# Reshaping a minibinder against a DUF1828 protein

The target was a DUF1828 domain-containing protein from Flavonifractor sp. An82.

Target sequence: MKRGSLMKSTDMKIVEIAEAQGWGVSIIDGEYEFETYSPAGEDFIFSIPTNDDPSYVVGSIINYADSFDVDEHVELWIGGRGQNGIPSSIRELVEDAEEIKSMLDDLAEAMRKLVHKEW

The starting design was a 72-residue minibinder with an opening loop and two helices.

Starting sequence: DRARFRYRYEDLENPSPEDLALIQRYIDELIALYREYRAAGSSEELRRVEERGIRIIARLQSAFAAALEAAR

A model of the two together, with the target as the first chain:
């Protein structure tokens, strides 16, 4: 078997899809760490445990994205005592959180397509 | 300078308990106001909440600025 002749593993496809969507992906302490920036330039990070069965990882990404609650995020952001800075308005903070949800929804859709194609 | 949101909490170095208490009070007010924002049933209610939000945010920014000045 030679370089470029073998089909890539599903784990590599997961990483490639996320990176194409603008997510940084690393492995830290047995977890995939997905990182992106909101339009306001705020870090957003979530973690998914690694698994020998990559379909579990894909399912966990979809579940995380589907469960993301904009209201909870806004309240946690405010309650974090302006850890990422103080917005100019409530509307600006909500719009930034809604963009994070949109980015997660796009990722989940891409993962659903991967599930359909591979499994 | 990359962050669009101002006065990051991580920039506070050893703030006084009084400064933290004031900041926390405005944070609590902003959380309560956000819940009003979500519950607003009309454009007029939303406008009033947003106007109050601008004022609370300005006070929070002032409290942060004072804490940053005191902490240097």
């Amino acid at each position: 078997m030679k370089r470029g002749s073998l089909m890539k593993s599903t784990d590599m496809k997961i990483v490639e899809i996320a990176e194409a969507q603008g997510w940084g992906v690393s492995i830290i302490d047995g977890e995939y760490e997905f990182e992106t920036y909101s339009p306001a330039g705020e870090d957003f990070i979530f973690s998914i445990p690694t698994n020998d069965d990559p379909s579990y990882v894909v399912g966990s990404i979809i579940n995380y994205a589907d469960s993301f609650d904009v209201d909870e995020h806004v309240e946690l952001w405010i309650g974090g005592r302006g850890q990422n800075g103080i917005p100019s308005s409530i509307r600006e903070l909500v719009e930034d959180a809604e963009e994070i949800k949109s980015m997660l929804d796009d990722l989940a859709e891409a993962m659903r397509k991967l599930v359909h194609k591979e499994w | 300078d990359r962050a669009r949101f101002r006065y990051r909490y991580e920039d506070l170095e050893n703030p006084s308990p009084e400064d933290l208490a004031l900041i926390q009070r405005y944070i609590d007010e902003l959380i309560a106001l956000y819940r009003e924002y979500r519950a607003a049933g009309s454009s007029e209610e939303l406008r009033r909440v947003e106007e109050r939000g601008i004022r609370i945010i300005a006070r929070l920014q002032s409290a942060f600025a004072a804490a940053l000045e005191a902490a240097r």

The site centered on two target helices and the glycine-rich loop between them. It offered hydrophobic side chains, including W77, I78, I86, I90 and V94, alongside the charged D71, E75, R81 and R91.

All structures and binding effects described here, however plausible, were computed rather than measured. Each mutant was made from the running best and compared with it, and replaced positions always refer to the binder.

## L to R at position 60

L60, in the second helix, originally rested against target I86. With arginine there, predicted affinity increased, and the mutant became the running best.

R60 lay against target W77 and hydrogen-bonded to the backbone of I78, while the binder shifted and its Q61 reached target Q83. Arginine probably suited this spot because its long stem can cover a ring while its tip donates hydrogen bonds.

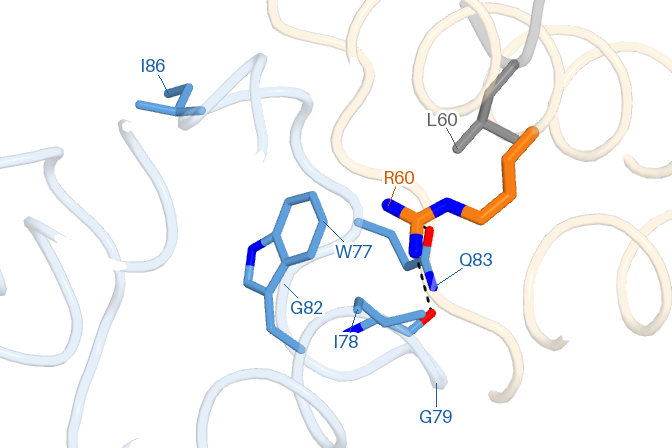
L to R at position 60, with the old side chain gray, the new one orange and target residues, including W77, I78 and I86, blue. Here and below, any dashes link polar atoms that lie close in one sampled model; some don't hold up in repeat predictions, and the text doesn't count them.

## R to L at position 6, E to W at position 50

The binder's loop residue R6 had no lasting partner, while E50, in the second helix, touched target R91. The pair was predicted to diminish binding severely.

The binder could no longer be placed reliably. A bulky ring may have been a poor substitute for an acid beside an arginine, although the two replacements were not separated.

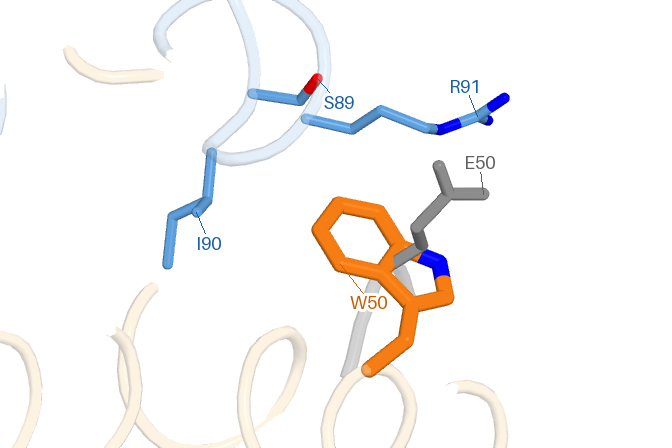
E to W at position 50, beside target S89, I90 and R91.

## L to M at position 30, Q to Y at position 61

L30, in the first helix, touched target I78, and Q61, in the second, hydrogen-bonded to the backbone of target Q83. Predicted affinity decreased sharply.

No dependable arrangement of the complex emerged. A disturbed hydrophobic fit or a lost polar contact could each have contributed.

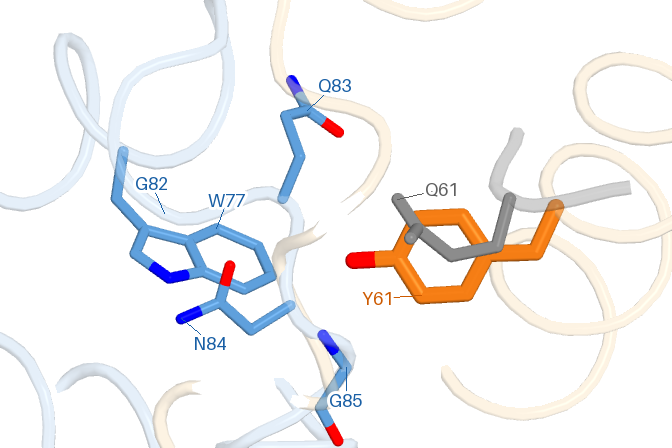
Q to Y at position 61, overlaid on the earlier pose near target Q83 and N84.

## A to S at position 3, I to K at position 54

A3, in the loop, made no consistent contact, and I54, in the second helix, leaned on target S89. The modelled interface improved, and both replacements were carried forward.

S3 remained unengaged and K54 still touched target S89. In the shifted complex, binder Y9 formed a backbone hydrogen bond with target G80 and binder E50 bonded to target S89, although binder Q61 left target Q83. Lysine may have suited this polar edge better, but neither replacement could be credited alone.

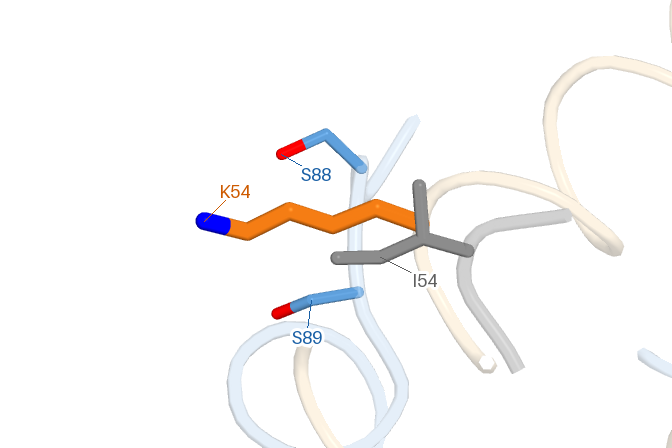
I to K at position 54, beside target S88 and S89.

## E to S at position 50, R to I at position 60

E50 had a hydrogen bond to target S89 and a salt bridge to R91, while binder R60 bonded to the target backbone at W77 and I78. The combination was computed to be unfavorable.

S50 had no stable partner, I60 turned to target I86, and the binder's loop left target G80. The shorter side chains probably could not sustain the polar links.

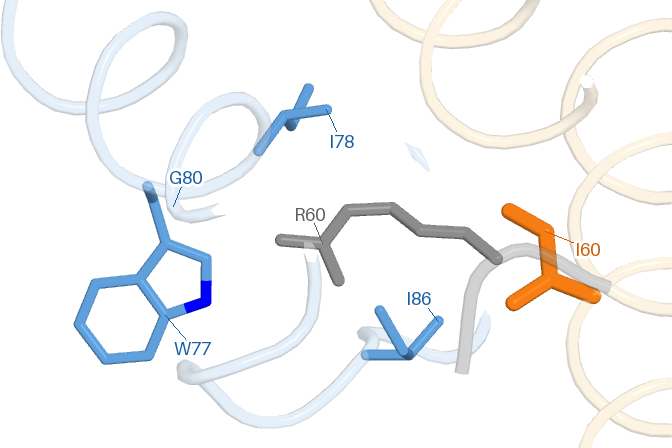
R to I at position 60, with target W77, I78 and I86.

## I to V at position 27, R to Y at position 60

I27, in the first helix, touched target I78 and G79, and R60 engaged target W77 and I78. Predicted affinity was essentially unchanged, so the running best stayed.

V27 kept only target I78, and Y60 merely grazed target I86. New hydrogen bonds from the binder's loop to target A40 and E42 might have offset the losses, but they had also appeared in the preceding mutant, so the contacts did not fully explain the tie.

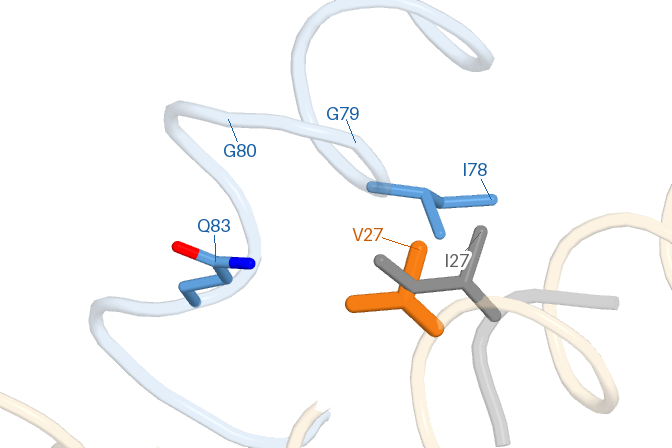
I to V at position 27, near target I78 and G79.

## Y to F at position 7, I to Y at position 31

Y7, in the loop, brushed target G80 and I86, while I31, in the first helix, sat against target I78. These replacements were predicted to boost binding, and both entered the running best.

F7 remained peripheral, whereas Y31 covered target E75 and I78 and hydrogen-bonded to the backbone of E75 and G79. Binder V49 also reached target I90, though R60 lost its bond to target W77. Tyrosine's combination of ring and hydroxyl offered a plausible explanation, but Y31 was not introduced alone.

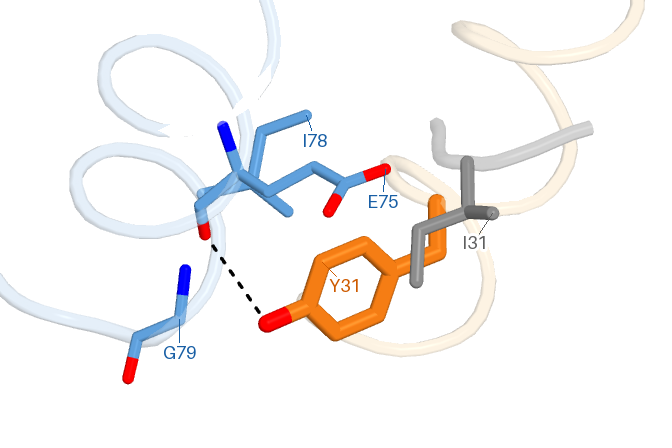
I to Y at position 31, with target E75, I78 and G79.

## Y to H at position 34, Q to A at position 61

Y34, in the first helix, hydrogen-bonded to target D71 and spread across V74, E75, I78 and V94. Binder Q61 touched target N84. The modelled interface deteriorated markedly.

H34 bonded to target D71 and E75 and reached I90, but lost I78 and V94, while A61 met target I86. The extra hydrogen bond may not have repaid the loss of tyrosine's broad hydrophobic coverage.

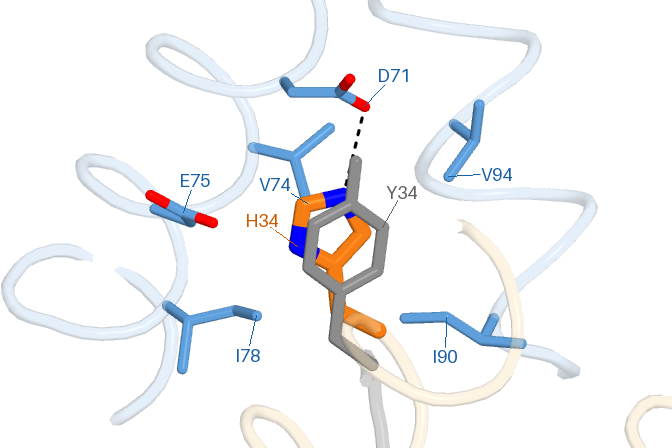
Y to H at position 34, among target D71, V74, E75 and V94.

## R to N at position 38, R to V at position 60

R38, in the first helix, formed a salt bridge with target D71, and R60 held target W77 and the I78 backbone. A large decrease in predicted affinity followed.

N38 scarcely reached target D71, and V60 settled on target I86. Both positions probably benefited from arginine's reach and polar tip, though their shares of the loss were unknown.

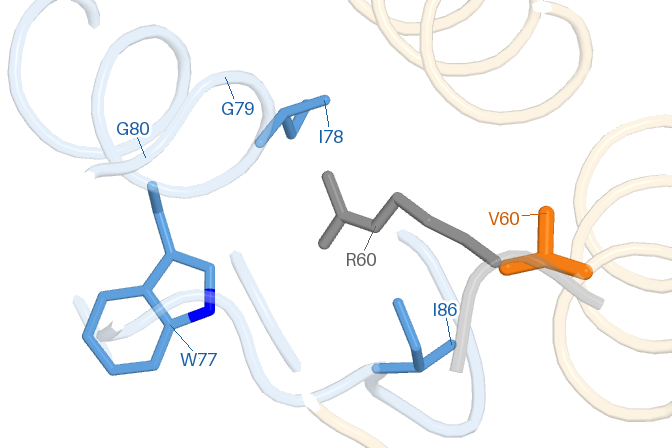
R to V at position 60, near target W77, I78 and I86.

## Y to L at position 31, Y to W at position 37

Y31 bonded to the target backbone at E75 and G79, while Y37, further along the first helix, covered target I90 and V94. This mutant was computed to be strongly unfavorable.

Both new side chains rested on the same neighbors as before, but leucine could not make the hydrogen bonds. That loss was a likely cause, and tryptophan's bulk may have added to it.

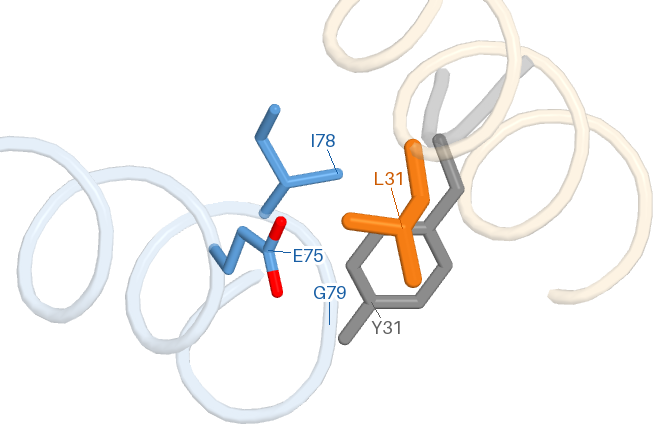
Y to L at position 31, beside target E75, I78 and G79.

## Y to D at position 9, Y to R at position 34

Y9, in the loop, paired its backbone with target G80, and Y34 spanned the target patch around D71 and V74. Predicted affinity fell steeply.

The binder's placement became uncertain. Although arginine might seem a match for the nearby target acids, removing both aromatic rings probably sacrificed too much close packing.

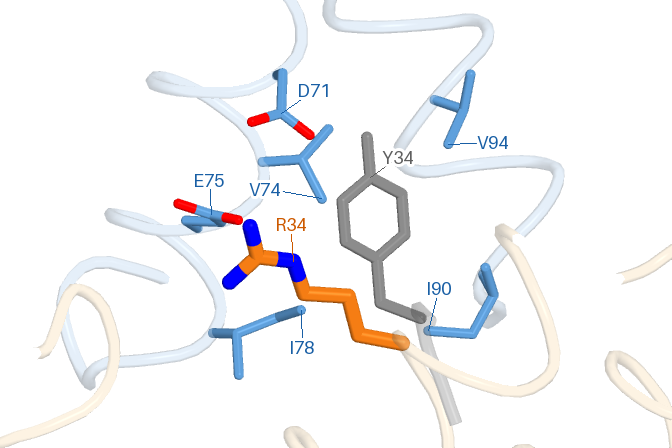
Y to R at position 34, overlaid on the earlier pose near target D71, V74 and E75.

## I to L at position 57, R to Q at position 60

I57, in the second helix, nestled against target W77, S88 and S89, and R60 engaged target W77 and I78. The changes were predicted to diminish binding greatly.

L57 retained only target S88, and Q60 found no regular partner. Both positions thus let go of target W77, suggesting that even related side chains lacked the shape or length to reach it.

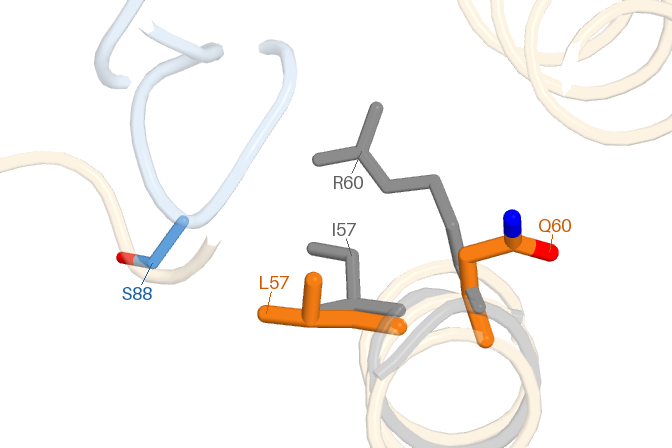
I to L at position 57 and R to Q at position 60, near target S88, with the old binder overlaid on the new pose.

## R to L at position 4, E to R at position 50

R4, in the loop, skimmed target D43 and F44, while E50 hydrogen-bonded to target S89 and the R91 backbone. The modelled interface deteriorated severely.

No trustworthy binding geometry remained. Placing a positive charge beside target R91 may have caused repulsion, though the loop replacement could also have mattered.

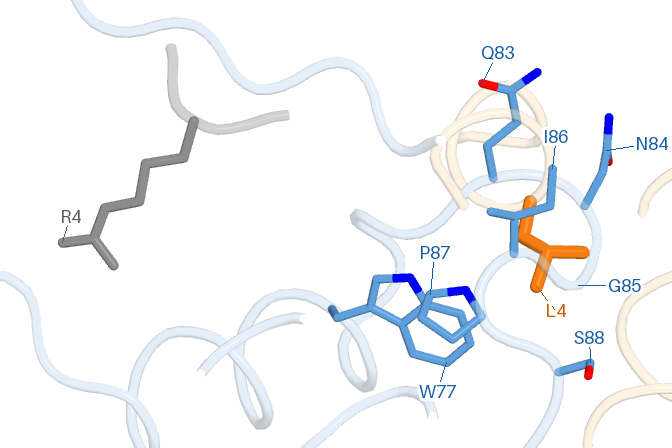
R to L at position 4, overlaid on the earlier pose with target W77 and Q83 through S88.

## E to Q at position 50

This single replacement removed the charge but kept the size of E50, the partner of target S89 and R91. Predicted affinity decreased substantially.

Q50 still bonded to target S89 and touched R91, but the backbone hydrogen bond vanished, and the binder shifted and shed contacts elsewhere. This isolated the importance of E50, probably because a carboxylate accepts hydrogen bonds at both oxygens and complements the nearby positive charge.

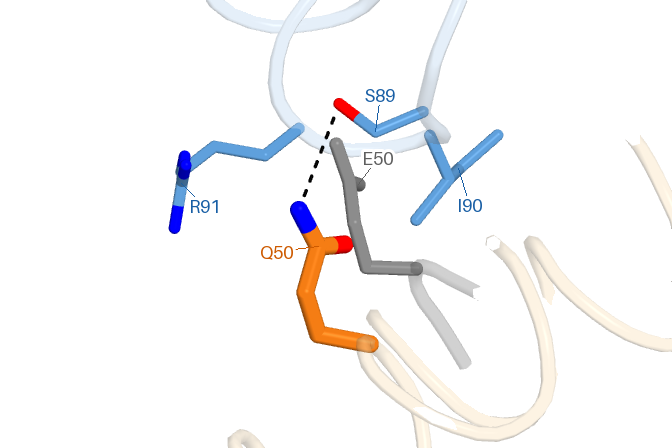
E to Q at position 50, with target S89, I90 and R91.

## S to A at position 3, R to L at position 60

S3 had only a glancing contact with target I45, whereas R60 engaged target W77 and I78. Restoring both starting residues was computed to be highly unfavorable.

A3 had no settled contact, and L60 returned to target I86. Given the first mutant's result, losing arginine was the likelier cause.

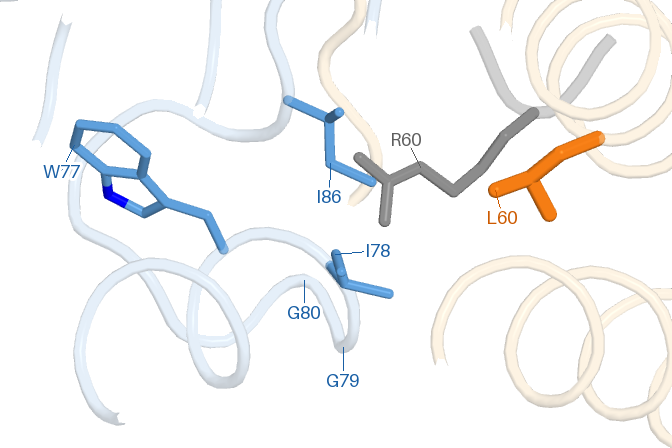
R to L at position 60, beside target W77, I78 and I86.

## Y to S at position 9, Y to K at position 34

Y9 lay against target G80, and Y34 bridged the two target helices while bonding to D71. Replacing them was predicted to diminish binding drastically.

The complex had no well-defined arrangement. As with arginine, a flexible positive side chain seemed a poor substitute at position 34, but both mutants also lacked Y9.

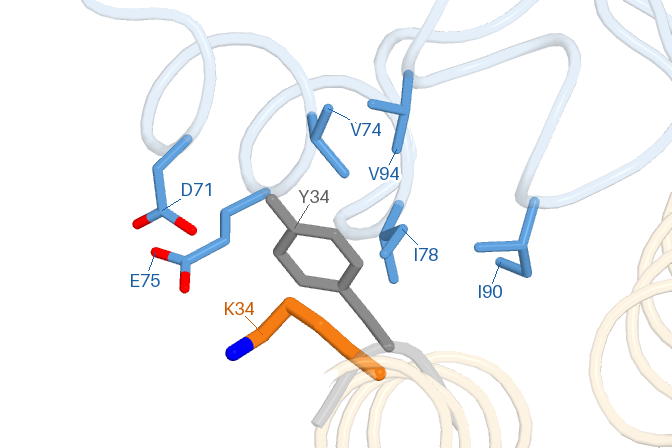
Y to K at position 34, overlaid on the earlier pose near target D71, E75 and V94.

## L to Q at position 30, E to K at position 50

L30 contacted target I78, and E50 bonded to target S89 and R91. Predicted affinity dropped far below that of the running best.

The binder's position could not be established. A polar group against target I78 and a positive charge near target R91 were both plausible liabilities.

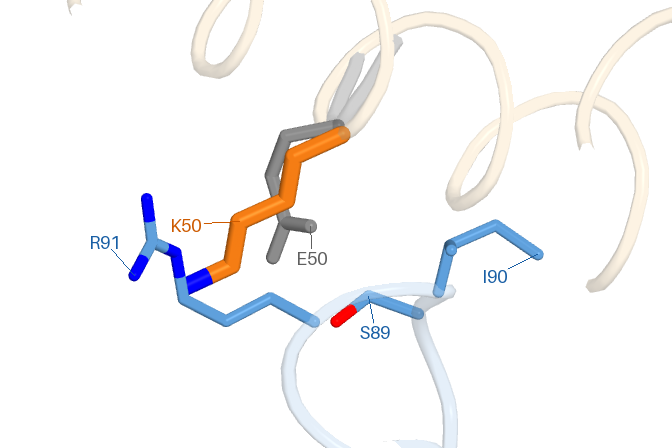
E to K at position 50, overlaid on the earlier pose beside target S89 and R91.

## F to Y at position 5, L to V at position 30

F5, in the loop, rested on target H73 and R81, and L30 on target I78. The computed effect was very unfavorable.

No reliable complex was available to explain it. Valine may have been too short, but position 30 was never changed alone, and the added hydroxyl could also have interfered.

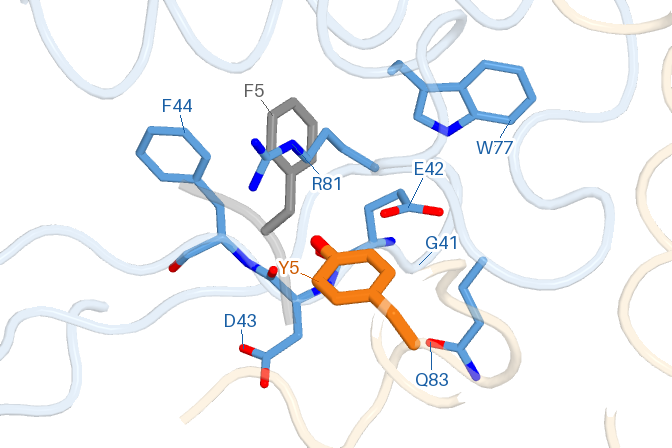
F to Y at position 5, overlaid on the earlier pose with target residues including F44, W77 and R81.

## R to N at position 6, L to H at position 46

R6 lightly brushed target Q83, and L46, in the second helix, had no persistent target contact. The modelled interface deteriorated greatly.

Neither new residue engaged the target, although binder E50 lost its hydrogen bond to the target R91 backbone. The effect may have been indirect, since contacts at the replaced positions did not explain it.

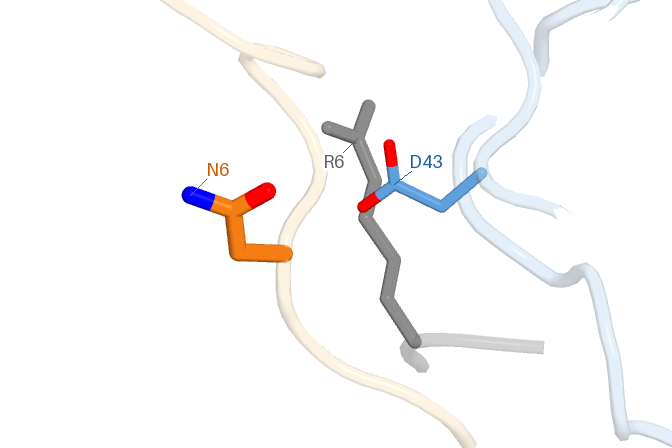
R to N at position 6, near target D43, with the old binder overlaid on the new pose.

## The final design

The overall best combined A to S at position 3, Y to F at position 7, I to Y at position 31, I to K at position 54 and L to R at position 60. Its predicted affinity was far above that of the start, and its interface was modelled with confidence.

Final sequence: DRSRFRFRYEDLENPSPEDLALIQRYIDELYALYREYRAAGSSEELRRVEERGKRIIARRQSAFAAALEAAR

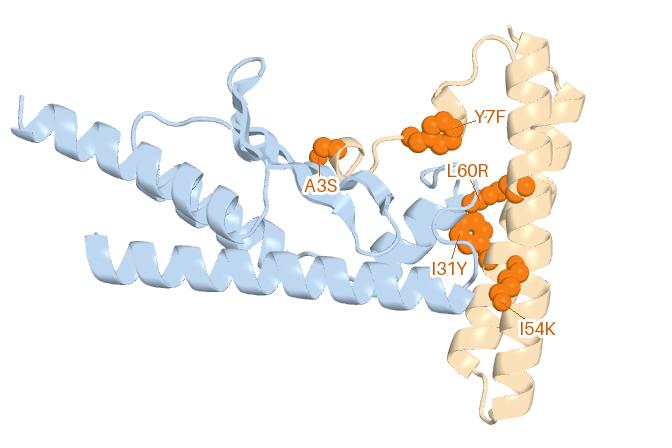
The final complex, with the target pale blue, the binder pale orange and the replaced side chains as orange spheres.

## What this target wanted from a binder

The predictions favored a hydrophobic face on the first helix, with I27 and L30 against target I78, and L33 and Y37 against target I90. Tyrosines at positions 31 and 34 combined packing with hydrogen bonds, R38 paired with target D71, and the Y9 backbone held target G80.

The clearest evidence, from single replacements, lay in the second helix. The predictions favored glutamate at position 50, facing target S89 and R91, and arginine at position 60, reaching target W77 and the I78 backbone. Binder I57 also supported the contact with target W77.

They argued against neutralizing or reversing the charge at position 50 and against aliphatic residues at position 60. With less certainty, because the replacements came in pairs, they also discouraged altering L30 or I57, shortening R38, or giving up the tyrosines at positions 9, 31 and 34.